The target was a DUF4326 domain-containing protein.

Target sequence: MPTRIQRRRTKGWRMPPNTKYVGRPTQWGNPFTVGEEIPFLPGRKVADKRHAFSLFVGHAPLQAQLVIATRMNLRGFDLACWCPLDQPCHADVLLEIANA

Starting nanobody binder, numbered sequentially along the chain: DVQLVESGGGLVQAGGSLRLSCAASGFTVSKYWMYWGRQAPGKGREWVSFILPRRGITAYASSVKGRFTISRDNAKNTLYLQMNNLKPEDTALYYCAKLDLRYVPPLTSWGQGTQVTVSS

Co-folded model of the target and the binder:
């Protein structure tokens, strides 16, 4: 089963085989940025990382081009981002979409 | 084929609690994105909470986070929403939904809903 990998800045860290980076600035990055306005809710801002994650859960499956691209390009790969593994992040959503 | 039957709604005073149930048939709840949505009178539908099939990861709308808890009982093929510290603005028709990501765009199936009314 494909899993989530935490990318690290430590010396010697290398991307494992069969792994794709899904953070910014790739097309896979979570478009909901902490501190920025939510595009569909004027006057409301993304409060924190958990809020950004929740917005992505509701947003990503409805984006037909993202769903198609995710299946075509990410299925079967482990997905790397900077987020700690003990917290949910947008890569968890992409794993669900890609491997559905 | 696919059926989703919500129950557990009713009239409750502000600060109270309710537990909604969604009995599912025709599919296995744990294999799909499941969510609760709601629709208040004169307003559009909004999602409230998701539970994802992999590892049961949950997500909540900010308006309900800390007050509502989504869960599932795989043996009963049933989805739950525990609603605590209810507010008048939580008044809505609540429905559960199945999101089938095998389709592009994803196919949504949902039940008829159960009414929740919160008095002040």
């Amino acid at each position: 089963m494909p899993t989530r990998i935490q990318r690290r800045r430590t010396k010697g860290w290398r991307m494992p085989p069969n792994t794709k980076y899904v953070g910014r600035p790739t097309q896979w990055g979570n478009p909901f940025t902490v501190g920025e306005e939510i595009p569909f809710l004027p006057g409301r801002k993304v409060a924190d990382k958990r809020h950004a994650f929740s917005l992505f859960v509701g947003h990503a499956p409805l984006q037909a081009q993202l769903v198609i691209a995710t299946r075509m390009n990410l299925r079967g790969f482990d997905l790397a981002c900077w987020c700690p593994l003990d917290q949910p992040c947008h890569a968890d959503v992409l794993l669900e979409i890609a491997n559905a | 084929d696919v059926q989703l039957v919500e129950s557990g709604g009713g009239l409750v005073q502000a600060g109270g609690s309710l537990r909604l149930s969604c009995a599912a048939s025709g599919f296995t709840v744990s294999k799909y994105w499941m969510y609760w949505g709601r629709q208040a009178p004169g307003k559009g539908r909004e999602w409230v909470s998701f539970i994802l099939p992999r590892r049961g990861i949950t997500a909540y709308a900010s308006s309900v986070k800390g007050r509502f808890t989504i869960s599932r009982d795989n043996a009963k093929n049933t989805l739950y929403l525990q609603m605590n510290n209810l507010k008048p603005e939580d008044t809505a028709l609540y429905y559960c939904a199945k999101l089938d990501l095998r389709y592009v765009p994803p196919l949504t199936s949902w039940g008829q809903g159960t009414q929740v009314t919160v008095s002040s």

All structures and binding outcomes described here came from computation, not from measurement.

## Variant 1: Phe50Pro and Arg102Leu

Pairing Phe50Pro in CDR2 with Arg102Leu in CDR3 gave a binder that underperformed the starting design in silico. Phe50 had rested against target Val57 and Gly58, whereas proline reached only Val57. Leu102 lost the backbone hydrogen bond that Arg102 had made to target Arg71. Either swap could have been responsible, and both were dropped.

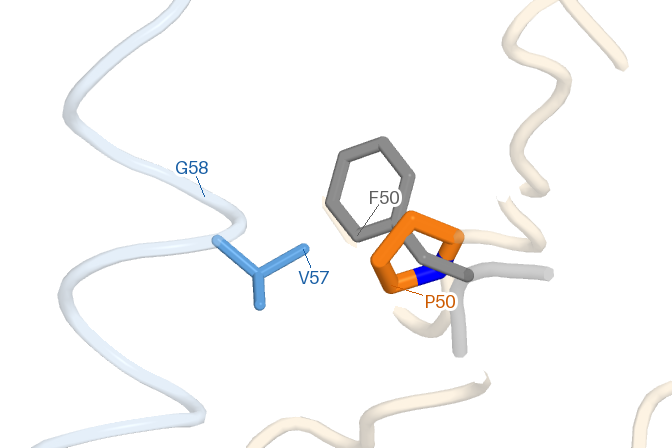
Phe50Pro is shown beside target Val57 and Gly58, with the old side chain gray, the new one orange and target residues blue. Here and below, any dashes link polar atoms that lie close in one sampled model; a bond that most other predictions lack is treated as absent in the text.

## Variant 2: Val29Ile

Val29Ile, in CDR1, came out about level with the starting design in the prediction and was not kept. Neither side chain touched the target consistently, which probably explained why an extra methyl group mattered little.

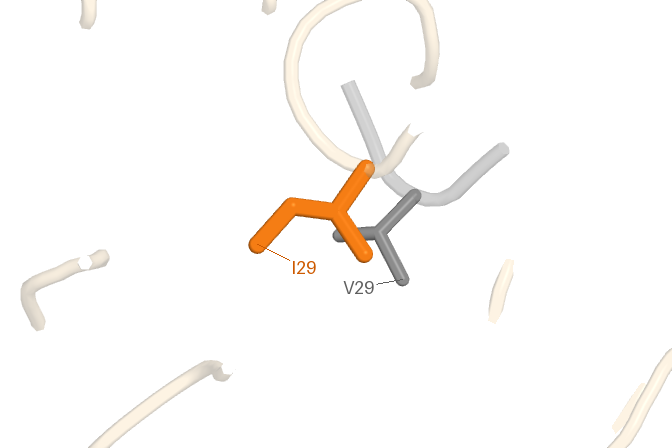
Val29Ile is shown with no target residue close enough to be drawn.

## Variant 3: Val104Trp

The CDR3 swap Val104Trp was inferior by the score, so the starting design remained the current lead. Valine had contacted target Ile68; tryptophan lay against target Ala64 and Val67 instead, and binder Arg102 lost its backbone hydrogen bond to target Arg71. Accommodating the broad indole ring may have shifted the loop.

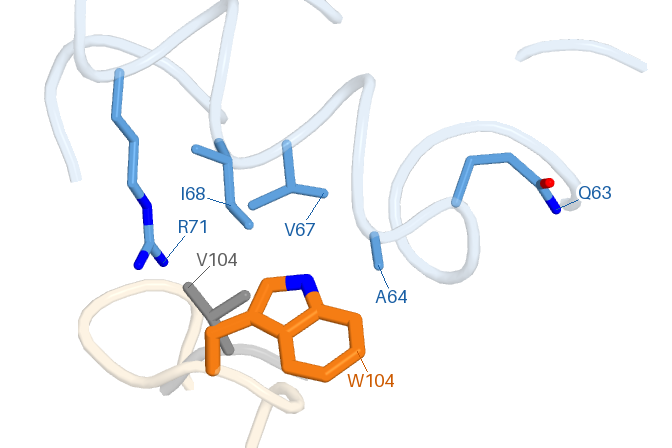
Val104Trp is shown with target Ala64, Val67, Ile68 and Arg71.

## Variant 4: Arg54Asn

Arg54Asn, in CDR2, left the prediction essentially unchanged and was set aside. Asparagine gave up arginine's hydrogen bond to the backbone of target Pro2, but still sat against target Glu96 and kept the backbone hydrogen bond to it. The long, charged side chain therefore seemed dispensable.

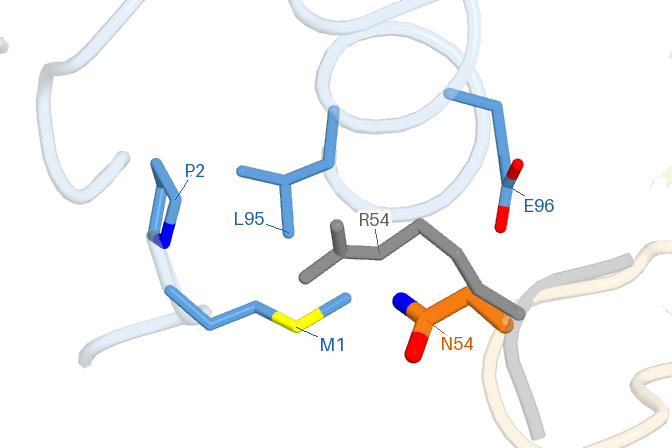
Arg54Asn is shown near target Pro2, Leu95 and Glu96.

## Variant 5: Arg54Leu and Arg55Lys

Together, the CDR2 swaps Arg54Leu and Arg55Lys outperformed the starting design in silico, and this variant became the current lead. Leu54 lost the bond to target Pro2, preserved both interactions with target Glu96 and added packing against target Asn99 and Ala100. Binder position 55 traded a salt bridge with target Asp92 for a backbone hydrogen bond to Glu96. The loop may have fitted this helix end better, although neither swap could be credited alone. The gain came despite the loss of the bond between binder Arg102 and target Arg71.

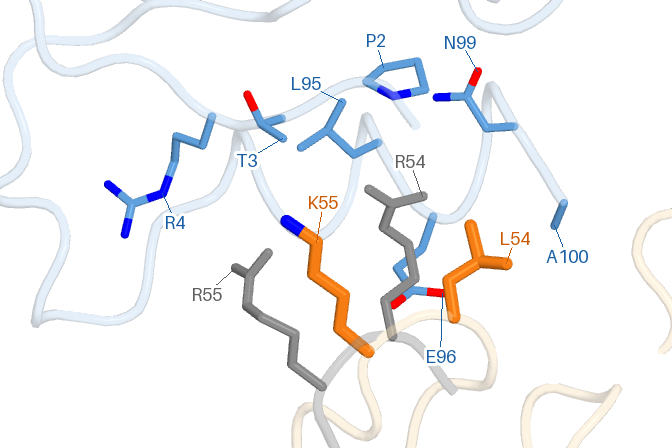
Arg54Leu and Arg55Lys are shown with target Pro2, Glu96, Asn99 and Ala100.

## Variant 6: Pro106Met

With Pro106Met in CDR3, the binder came out behind the current lead in the prediction, and proline stayed. Proline had only grazed target Pro61, while methionine pressed against both Pro61 and neighboring Leu62. The added contact did not explain the setback; perhaps the proline ring had helped hold the loop's shape.

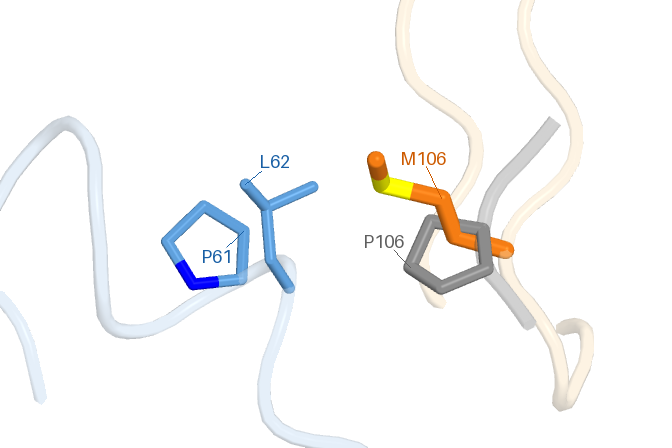
Pro106Met is shown beside target Pro61 and Leu62.

## Variant 7: Ile57Leu

Ile57Leu, in CDR2, proved superior by the score and joined the current lead. Both isomers contacted target Phe53 and Asp92, but with leucine present, binder Lys55 formed a salt bridge to Asp92. Moving the side-chain branch one carbon away from the backbone may have let the loop settle while preserving its hydrophobic contact.

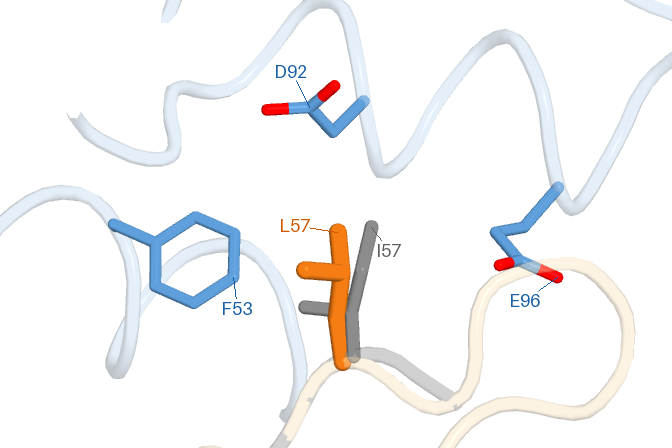
Ile57Leu is shown with target Phe53, Asp92 and Glu96.

## Variant 8: Phe50Tyr

Phe50Tyr roughly matched the current lead in silico and was not adopted. The CDR2 ring stayed against target Val57 but no longer reached Gly58. This suggested that losing the Gly58 contact was not enough to account for the result of variant 1.

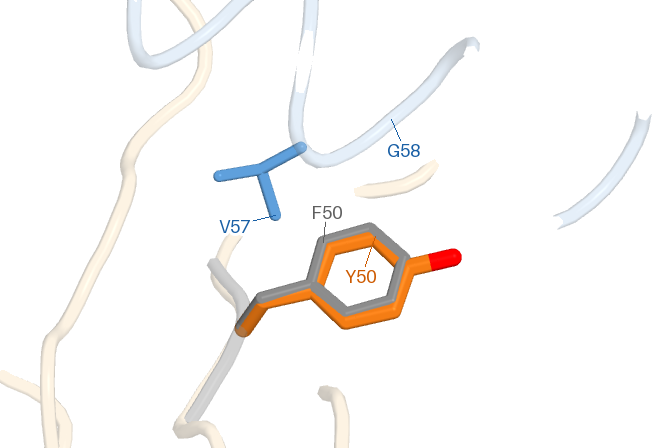
Phe50Tyr is shown next to target Val57 and Gly58.

## Variant 9: Leu54Tyr

Leu54Tyr made no clear difference to the prediction, so leucine stayed. Tyrosine kept both interactions with target Glu96 and leaned on target Asp92 and Leu95 in place of Asn99. Elsewhere, binder Trp33 and Arg102 gained hydrogen bonds, while the Lys55 salt bridge and some packing disappeared. These shifts may have offset one another.

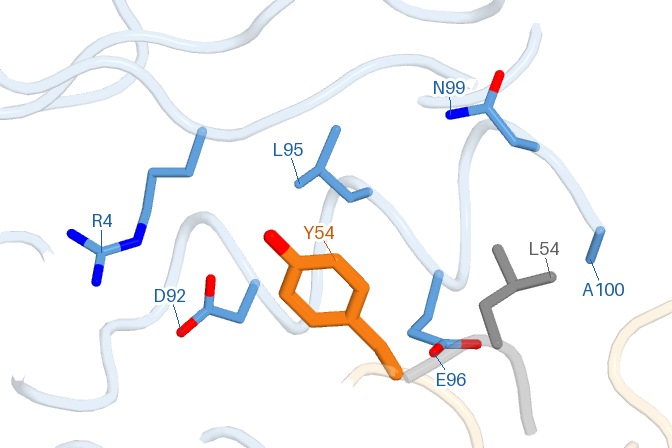
Leu54Tyr is shown among target Asp92, Leu95, Glu96 and Asn99.

## Variant 10: Leu52Phe

The CDR2 swap Leu52Phe underperformed the current lead by a wide margin in silico and was discarded. Leucine had lain against target Glu96; with phenylalanine, the complex could not be modelled reliably. The rigid ring may have been too large for the space, but there were no dependable contacts to confirm this.

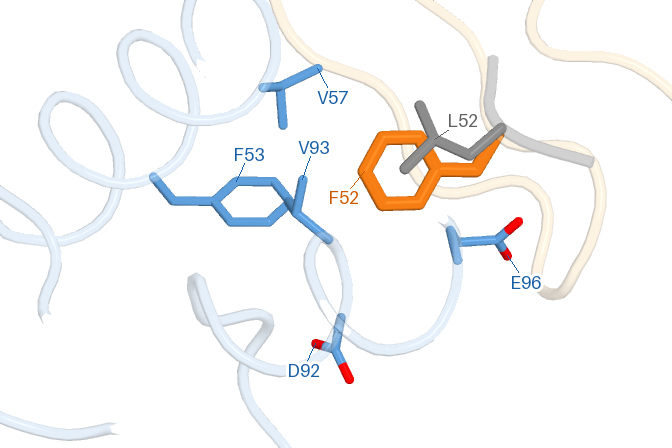
Leu52Phe is shown with target Phe53, Val57, Val93 and Glu96.

## Variant 11: Pro53Ile

Pro53Ile, in CDR2, came out ahead in the prediction and was carried forward. Proline had simply touched target Glu96, whereas isoleucine made a backbone hydrogen bond to it. Proline lacks a backbone NH, so replacing it plausibly supplied a donor for the acidic side chain. Binder Trp33 also gained a hydrogen bond to Glu96 as binder Lys55 lost its own, and binder Arg102 regained its bond to target Arg71.

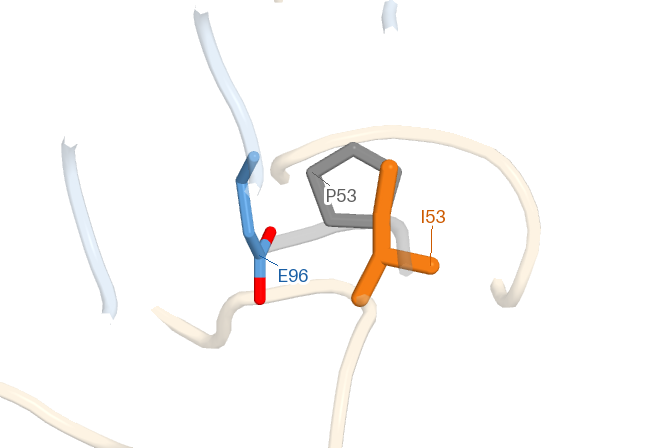
Pro53Ile is shown beside target Glu96.

## Variant 12: Leu101Asn and Tyr103Ile

The CDR3 pair Leu101Asn and Tyr103Ile was far inferior by the score, and neither swap was kept. Leu101 had nestled against target Pro61 and Ile97 and made a backbone hydrogen bond to target Arg71; asparagine managed only glancing contacts. Tyr103 had merely brushed Arg71, and isoleucine found no lasting partner. Placing a polar amide on a hydrophobic patch seemed the likelier cause, though the swaps were not tested separately.

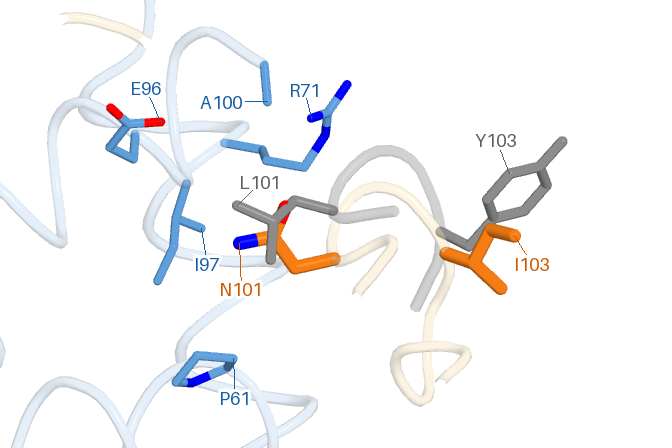
Leu101Asn and Tyr103Ile are shown with target Pro61, Arg71, Ile97 and Ala100.

## Variant 13: Val104Tyr

Val104Tyr finished about even with the current lead in silico and was left out. Valine had touched target Ala64 and Ile68. Tyrosine covered target Gln63, Ala64 and Val67 and hydrogen-bonded to the target backbone at Leu62 and Ala64. These bonds may only have repaid the cost of removing water from polar groups. Unlike tryptophan earlier, this aromatic residue was tolerated.

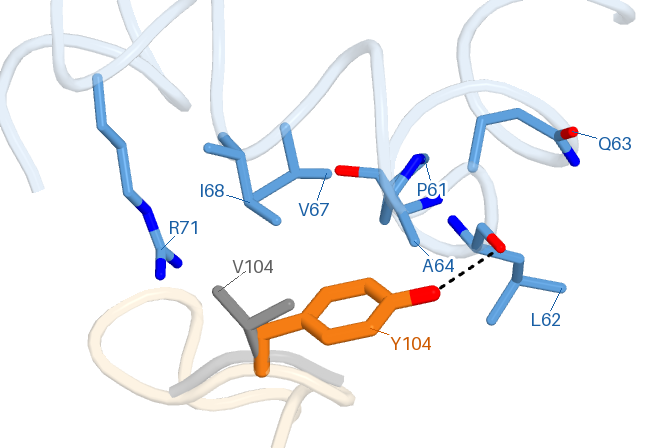
Val104Tyr is shown with target Leu62, Gln63, Ala64, Val67 and Ile68.

## Variant 14: Leu99Val

After Leu99Val in CDR3, the prediction was much the same, and the current lead stood. The shorter valine lost leucine's steady contact with target Pro61, suggesting that this particular contact contributed little.

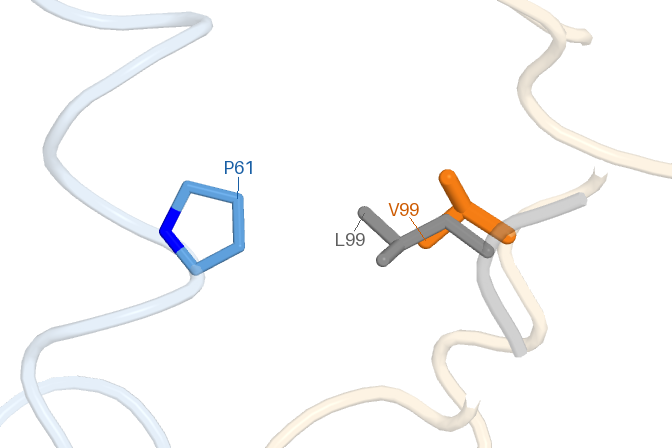
Leu99Val is shown near target Pro61.

## Variant 15: Leu54Phe

Leu54Phe was on a par with the current lead by the score and was not retained. Phenylalanine preserved leucine's packing and backbone hydrogen bond with target Glu96 and also reached target Leu95 and Asn99. Every residue tried here made that backbone bond, which probably mattered more than the side chain did.

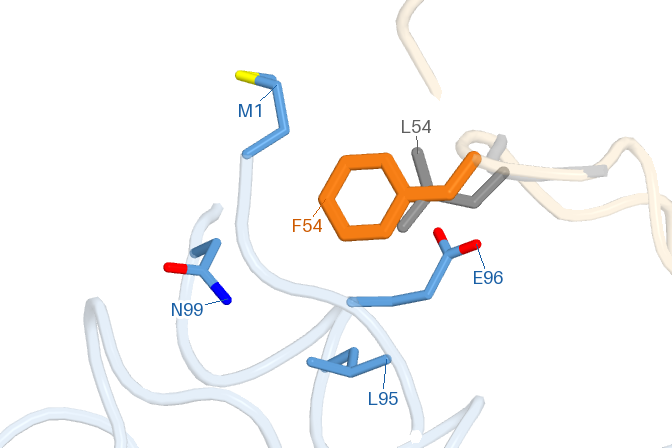
Leu54Phe is shown with target Leu95, Glu96 and Asn99.

## Variant 16: Trp33His

Trp33His, in CDR1, came out far behind in the prediction and was dropped. Tryptophan had spanned target Val57, Pro61, Val93 and Glu96 and hydrogen-bonded to Glu96. Histidine yielded no trustworthy model of the complex. Its smaller, more polar ring presumably could not cover the same largely hydrophobic surface.

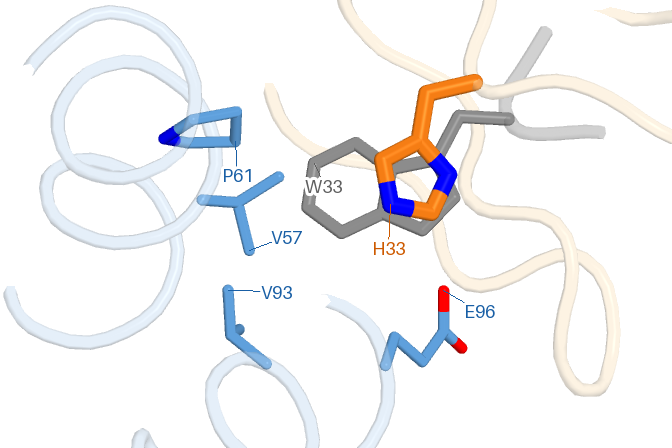
Trp33His is shown amid target Val57, Pro61, Val93 and Glu96.

## The final design

The best design was variant 11, which carried Pro53Ile, Arg54Leu, Arg55Lys and Ile57Leu, all in CDR2. It far outperformed the starting design in silico, and its interface was modelled with confidence.

Final sequence: DVQLVESGGGLVQAGGSLRLSCAASGFTVSKYWMYWGRQAPGKGREWVSFILILKGLTAYASSVKGRFTISRDNAKNTLYLQMNNLKPEDTALYYCAKLDLRYVPPLTSWGQGTQVTVSS

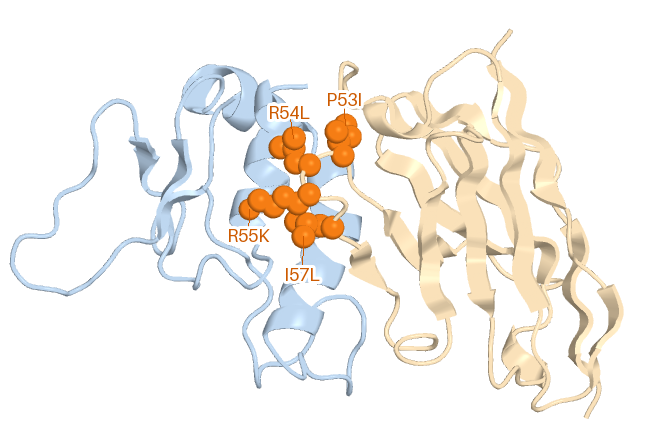
The whole final complex is shown with the target pale blue, the binder pale orange and the side chains that differ from the start as orange spheres.

The predictions favored a hydrophobic center with hydrogen bonds around it. Binder Trp33 supplied a large aromatic surface across target Val57, Pro61 and Val93, and binder Leu52 fitted against target Val57 and Glu96. Binder Leu101 appeared to need its hydrophobic side chain for target Pro61 and Ile97, while the backbone at binder positions 101 and 102 engaged target Arg71. The binder's framework added contacts that no swap tested, including Trp47 and Tyr60 with target Ser54 and a salt bridge from Lys65 to target Asp48.

In CDR2, the predictions favored a backbone able to hydrogen-bond to target Glu96, with isoleucine rather than proline at binder position 53, the Leu54 and Lys55 pair, and leucine at 57 against target Phe53. Binder position 54 tolerated varied side chains, 50 took phenylalanine or tyrosine, 99 took leucine or valine, and 104 took valine or tyrosine.

They disfavored histidine at binder position 33, phenylalanine at 52, tryptophan at 104 and methionine at 106, as well as the pairs Pro50 with Leu102 and Asn101 with Ile103. Extra contacts alone did not ensure stronger predicted binding, which improved when the hydrophobic center was preserved and CDR2 was adjusted around target Asp92 and Glu96.